The binder covers a mixed surface on adenosylcobinamide amidohydrolase from Sulfolobaceae: hydrophobic and aromatic side chains on strands, neighbouring loops that offer backbone groups and glutamates, and one side of a helix. It is a 73-residue minibinder with two helices, the second making most of the starting contacts. All structures and effects here are computed, not measured.

Target sequence: MIKKVLRYSLDKQYITLSSTLYPEGISYVDNIVLVIVDKNYCNTNPWTDIMQYVNENSVAFMTASEKFIFEKYDGKIKIFLSAGIGESGEDAGCTINIGVFLDFSLNINGLVDLVRTVTEAKCGALRDLSLPYTGTASDAVAVGSLAGNEYFSGPSTELGKRIAKIVREKIKELLT

Starting binder sequence: NDDDDDDDDGDESEAIEKLIQAIRKLIVIILRLIAAIASASPEDRLILEFRLQNAIRLFRYHVERLRERLREQ

Backbone model:
Amino acid sequence: MIKKVLRYSLDKQYITLSSTLYPEGISYVDNIVLVIVDKNYCNTNPWTDIMQYVNENSVAFMTASEKFIFEKYDGKIKIFLSAGIGESGEDAGCTINIGVFLDFSLNINGLVDLVRTVTEAKCGALRDLSLPYTGTASDAVAVGSLAGNEYFSGPSTELGKRIAKIVREKIKELLT
Amino acid sequence: NDDDDDDDDGDESEAIEKLIQAIRKLIVIILRLIAAIASASPEDRLILEFRLQNAIRLFRYHVERLRERLREQ
């Protein structure tokens, strides 16, 4: 059962690459939809539960966790996280959702590189907590930026280091 | 007269109206995307085509929801 639906405005459009239930592939995104379900939620076709809450510029995440944030950093970095691991001993409560939206001008390769950076930071956070896995079956990621030509955002870049630090620390905060 | 207060299906009529409004909005969006794709550079076309695909997914969803509600009355 759906318990709650939250919407966060990004205040501008980002070219966004995502593995979320909506949208597919790459699109323009200006709002985040968080669908919060109860821990008994069971649906083999979760798209039907998400689609009623999205518009054409939404990115949608689903979680059974009550632990989530949407925060802005450095005036240029918007980060959405929801995280729940071992909360009930049930798999439905175990998910880590990450949205990162940047006022930097990445190309599509830069967005792919940002997925790598964010995913490595998530894995690092779980390792720091001594968890025996690197994510859950239902994890989702969305990364967005302004249109541009910057090719790299990996963990060795200054931008990637900054993003990785924020994501790694905030995931640990949500999980503890 | 759309404000018949004796109708116990008032919430159902409002739900149907919301679906119709979503469908109408998506038709406009889809037509604009088709036009934009027709005049787009190759570089812009990739993103526009994904946006069109996602808008069509939303459109199909709302149409199916409308059909289901009309079968239920």

Each mutant is made from, and compared with, the best design so far, called the template. Mutations and residues belong to the binder unless labelled as the target's.

F50N/N54I changes two residues on the second helix. F50 lies against target E24, G25 and I26, while N54 covers target Y22, P23 and E24 and hydrogen-bonds to the E24 backbone. Predicted binding is far weaker than for the template. No reliable complex emerges; losing the aromatic ring, the hydrogen-bonding amide or both could be responsible.

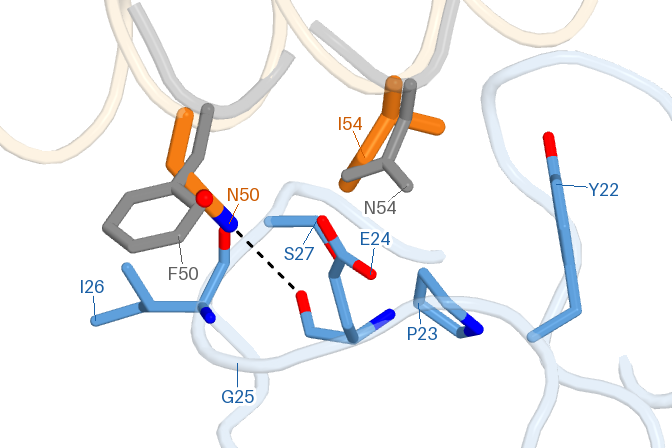
N54I and F50N beside target Y22 to S27, with old side chains gray, new ones orange and target residues blue. Here and below, any dashes link polar atoms that lie close in one sampled model; the text goes by what most predictions agree on, which may be fewer bonds.

In A22K/I47V/Q53L, only I47 starts with steady contacts, against target I15, I26 and Y28. The mutant outperforms the template in the prediction and replaces it. V47 keeps the same hydrophobic partners, L53 reaches target E24, and K22 grazes target Q52. The added contacts may help, but no single mutation can be credited.

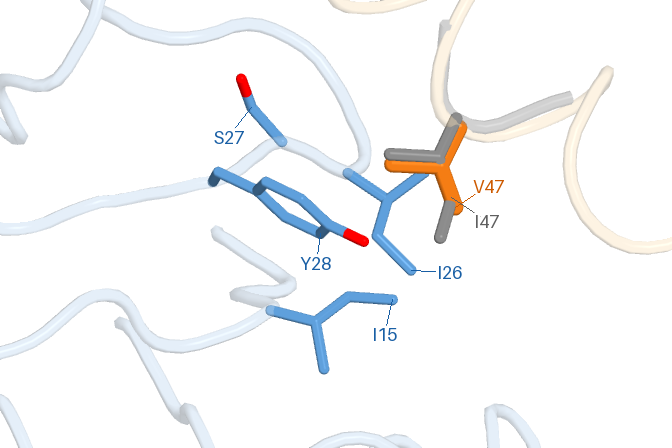
I47V with target I15, I26, S27 and Y28.

R51H/Y61F alters R51, which rests on target S27 and Y28, and Y61, which contacts target T48, M51 and Q52 and hydrogen-bonds to the T48 backbone. Predicted affinity rises, and both mutations are carried forward. H51 hydrogen-bonds to target S27 and the Y28 backbone, and L48 now meets that tyrosine. F61 keeps its packing without the hydroxyl, while F50 and L53 lose contact with target E24. The new hydrogen bonds plausibly outweigh these losses.

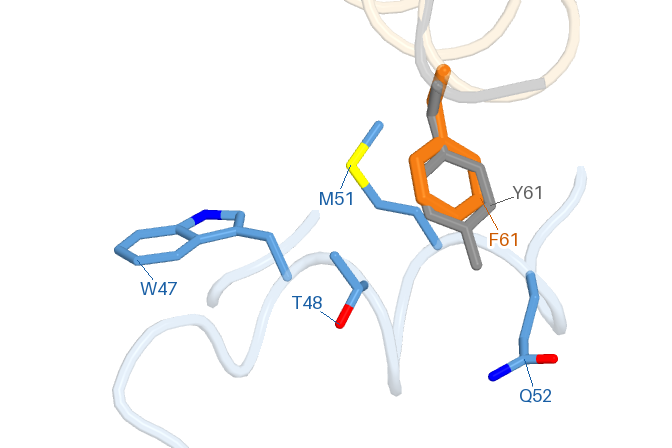
Y61F with target W47, T48, M51 and Q52.

F50W/H51R enlarges the ring lying on target I26 and replaces the histidine bonded to target S27 and Y28. The pair pushes predicted binding downward. W50 extends over target E24 and G25, but R51 packs without histidine's hydrogen bonds and L48 leaves target Y28. The extra aromatic surface apparently fails to compensate.

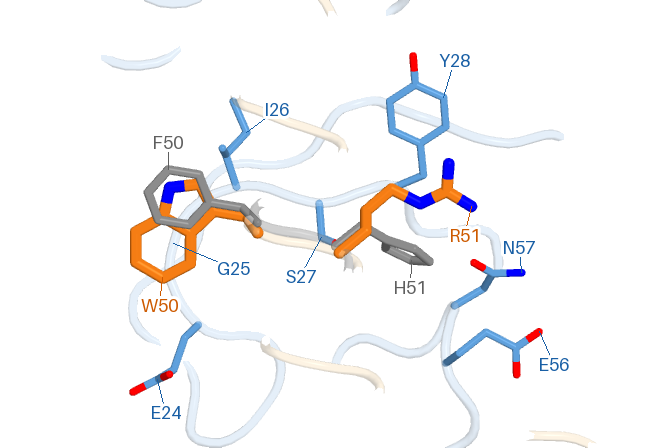
H51R and F50W with target E24 to Y28.

N1S/F61M changes the N-terminal residue, which has no lasting target contact, and the ring on target T48, M51 and Q52. The modelled effect on binding is negligible, and the template stays. S1 remains free, and M61 touches target W47, T48 and M51, suggesting that this site accepts a flexible nonpolar chain as well as a ring.

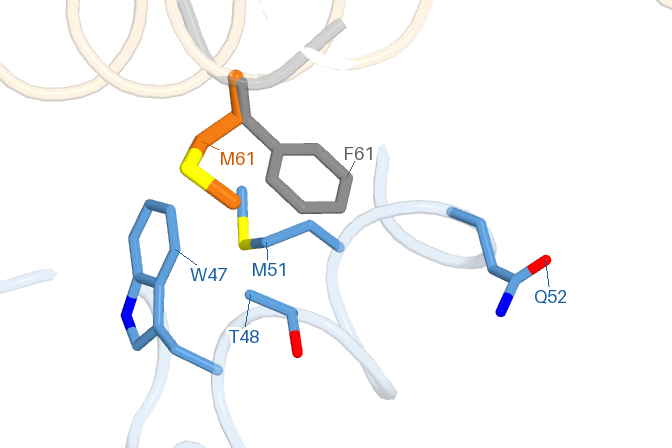
F61M with target W47, T48, M51 and Q52.

A55K/L58E puts charges in place of A55, which just brushes target Y22, and L58, which sits among target Y22, M51, V54 and N55. Binding strength appears far lower in the prediction. The mutant has no dependable placement on the target. Burying glutamate in a largely nonpolar site is probably costly, although lysine may also crowd target Y22.

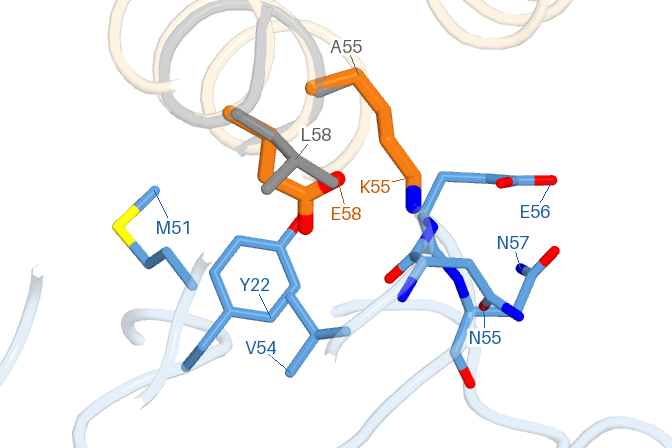
L58E and A55K, laid onto the template's pose, with target Y22, M51, V54 and N55.

N54Q/R65G lengthens the asparagine that hydrogen-bonds to target Y22 and E24 and removes an arginine that only skims target Q52. In the model, the mutant underperforms the template by a wide margin. No convincing bound structure is found. Glutamine may overshoot the loop backbone, and glycine may loosen the helix. Both replacements of N54 have fared badly, though neither is tested alone.

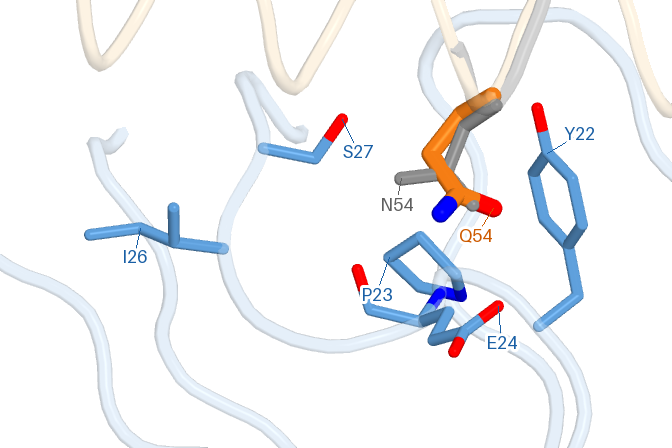
N54Q, laid onto the template's pose, with target Y22, P23 and E24.

L46G/R57E/L58Y replaces L46, which touches target I108, R57, which forms a salt bridge with target E24, and L58, which lies on target Y22, M51, V54 and N55. Predicted affinity falls steeply. The binding mode is unresolved, and each mutation is suspect: glycine removes packing, glutamate faces a like charge, and tyrosine may be too bulky for the leucine site.

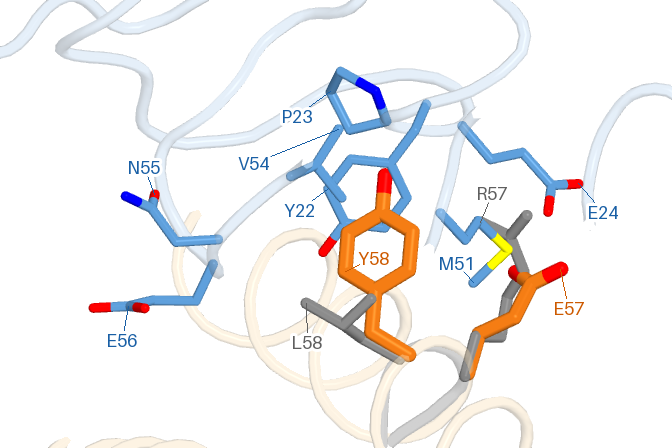
L58Y and R57E, laid onto the template's pose, with target Y22, E24, M51 and V54.

K25R/R60N changes one residue on each helix, neither in steady contact with the target. The pair moves predicted binding upward and gives the new template. R25 forms a salt bridge with target E56, N60 stays free, and N54 loses some packing on target E24. Arginine's longer reach is the likely benefit, though it is not separated from R60N.

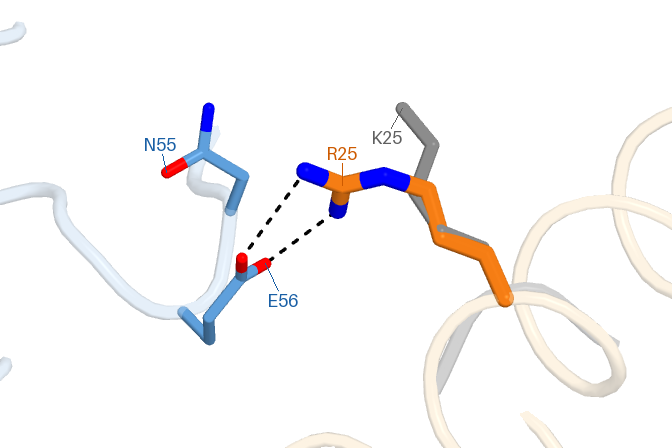
K25R with target N55 and E56.

L48A/H51R changes two residues that lie on target Y28, of which H51 also hydrogen-bonds to that residue's backbone and to target S27. The prediction is a loss for binding. A48 no longer reaches the target, and R51 lacks the hydrogen bonds. V47 also leaves target I15, and K22 loses the bond it makes to the target Q52 backbone in this template. A looser hold on the strands probably outweighs the scattered packing gained elsewhere.

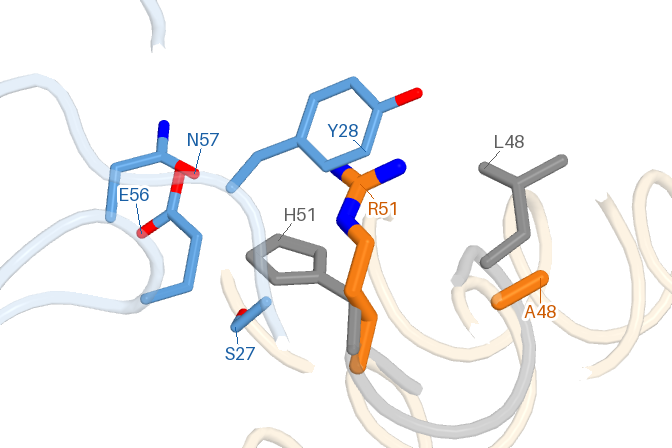
H51R and L48A with target S27 and Y28.

F50Y/H51R/F61Y adds hydroxyls to the rings on target I26 and on target T48, M51 and Q52, and exchanges the histidine at target S27 and Y28. Modelled binding is weaker than for the template. Y50 spreads onto target E24 and G25, and Y61 bonds to the target T48 backbone. However, the hydrogen bonds of H51 and K22 disappear, along with L48's packing on target Y28, which may explain the decline.

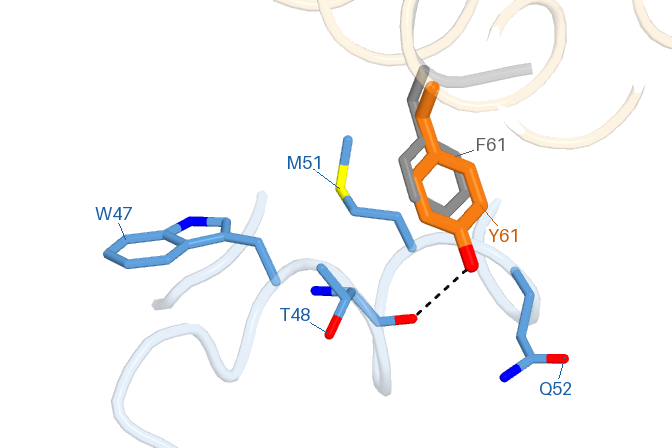
F61Y with target W47, T48, M51 and Q52.

F50Y/F61Y changes the same two rings, on target I26 and the target helix, while retaining H51. The mutant is predicted to perform like the template, which is kept. Y50 touches only target I26, and Y61's bond to the target T48 backbone brings no evident net gain. Because the preceding mutant differs only by H51R, the comparison assigns its loss to that mutation.

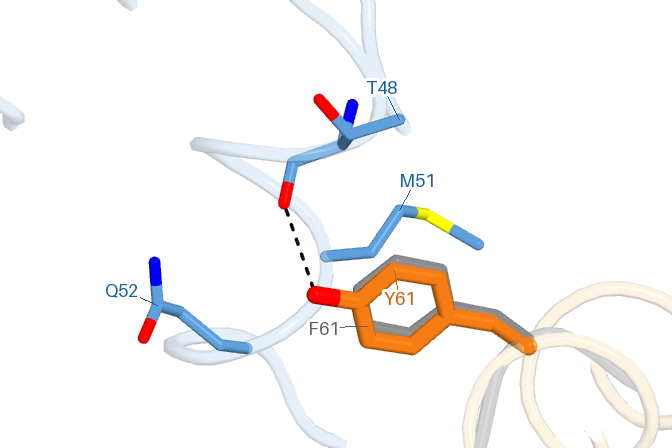
F61Y with target T48, M51 and Q52.

F50W/F61Y places tryptophan at the target I26 contact and tyrosine at the contact with target T48, M51 and Q52. Predicted affinity holds steady, so neither is adopted. W50 covers target E24, G25 and I26, and Y61 again bonds to the target T48 backbone. Both sites seem to tolerate larger rings, which points to H51R as the problem in F50W/H51R.

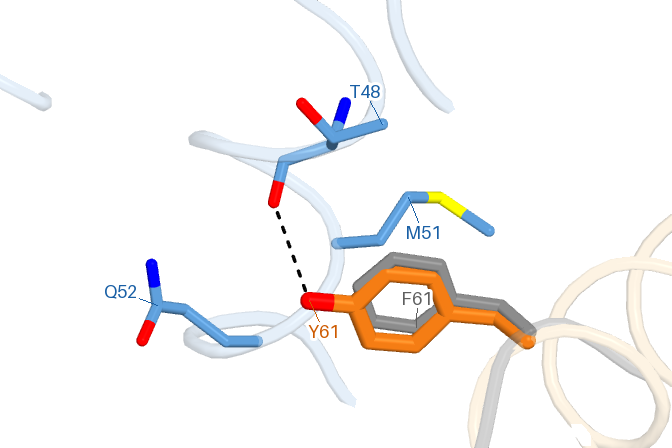
F61Y beside target T48, M51 and Q52.

H51R/L53I replaces the histidine bonded to target S27 and Y28 and a leucine with no persistent contact. Together they drive predicted binding sharply downward. R51 again lacks the hydrogen bonds, K22 and L48 lose their partners, and I53 only grazes target E24. The contacts do not explain why this drop exceeds those of the other H51R mutants; β-branched isoleucine may suit the helix less well.

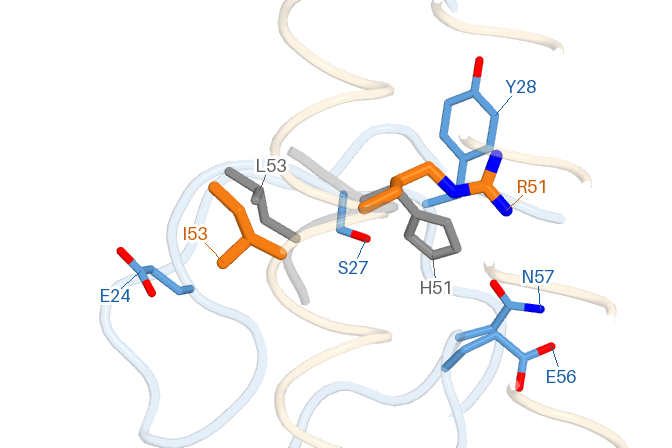
H51R and L53I with target E24, S27 and Y28.

D9A/A38K/H51R combines two positions that make no steady contact with the histidine on target S27 and Y28. The computed result is a loss for binding. A9 and K38 stay off the target, while the hydrogen bonds of H51 and K22, the backbone bond between N54 and target Y22, and L48's packing are lost. H51R is again the probable cause.

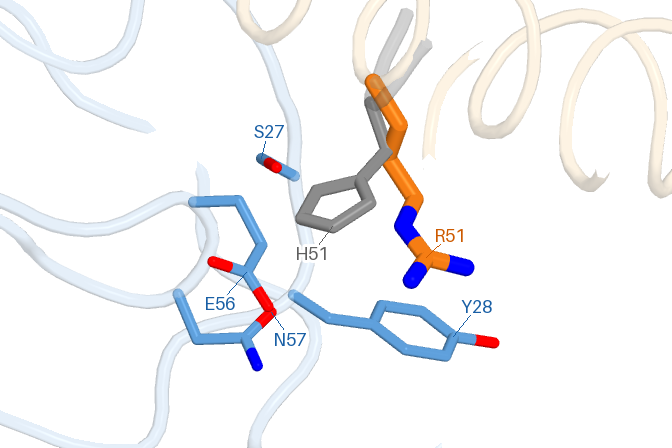
H51R with target S27 and Y28.

K22Y/L46Y substitutes tyrosine for the lysine bonded to the target Q52 backbone and for the leucine on target I108. Predicted binding is weaker than for the template. The new tyrosine at position 22 hydrogen-bonds to the side chain and backbone of target E56, Y46 still touches target I108, and L58 shifts from target V54 toward E56. The bulkier residues may disturb the fit, but the contacts offer no clear explanation.

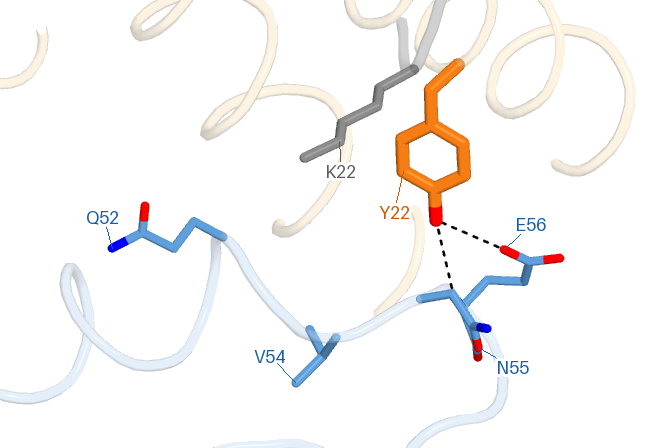
K22Y with target Q52, V54, N55 and E56.

The best design is the template established by K25R/R60N, which also carries A22K/I47V/Q53L and R51H/Y61F. It is predicted to bind far better than the starting design, with a confidently modelled interface.

Best binder sequence: NDDDDDDDDGDESEAIEKLIQKIRRLIVIILRLIAAIASASPEDRLVLEFHLLNAIRLFNFHVERLRERLREQ

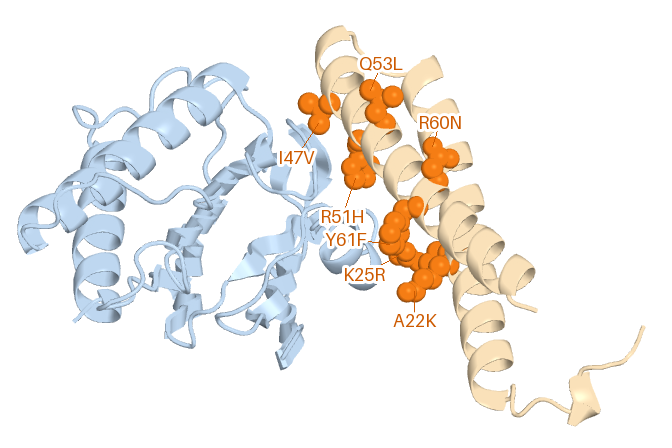
The complete complex, with the target pale blue, the binder pale orange and side chains that differ from the start as orange spheres.

The predictions favor a binder whose second helix combines nonpolar packing with compact hydrogen-bonding side chains. The clearest preference is for histidine over arginine at position 51, facing target S27 and Y28. Around it, aliphatic residues at positions 46 to 48 cover target I108, I15, I26 and Y28. Position 50 accepts phenylalanine, tyrosine or tryptophan against target I26, and position 61 accepts phenylalanine, tyrosine or methionine against the target helix.

The predictions also favor keeping N54 on the target's Y22 to E24 loop and L58 against target Y22, M51 and V54, although the evidence comes only from combined mutations. Basic residues complete the interface: R57 pairs with target E24, R25 with target E56, and K22 with the target Q52 backbone. With the same caveat, the changes to avoid are charge or extra bulk at position 58, an acidic residue at 57, replacement of N54, and glycine within the binding helix.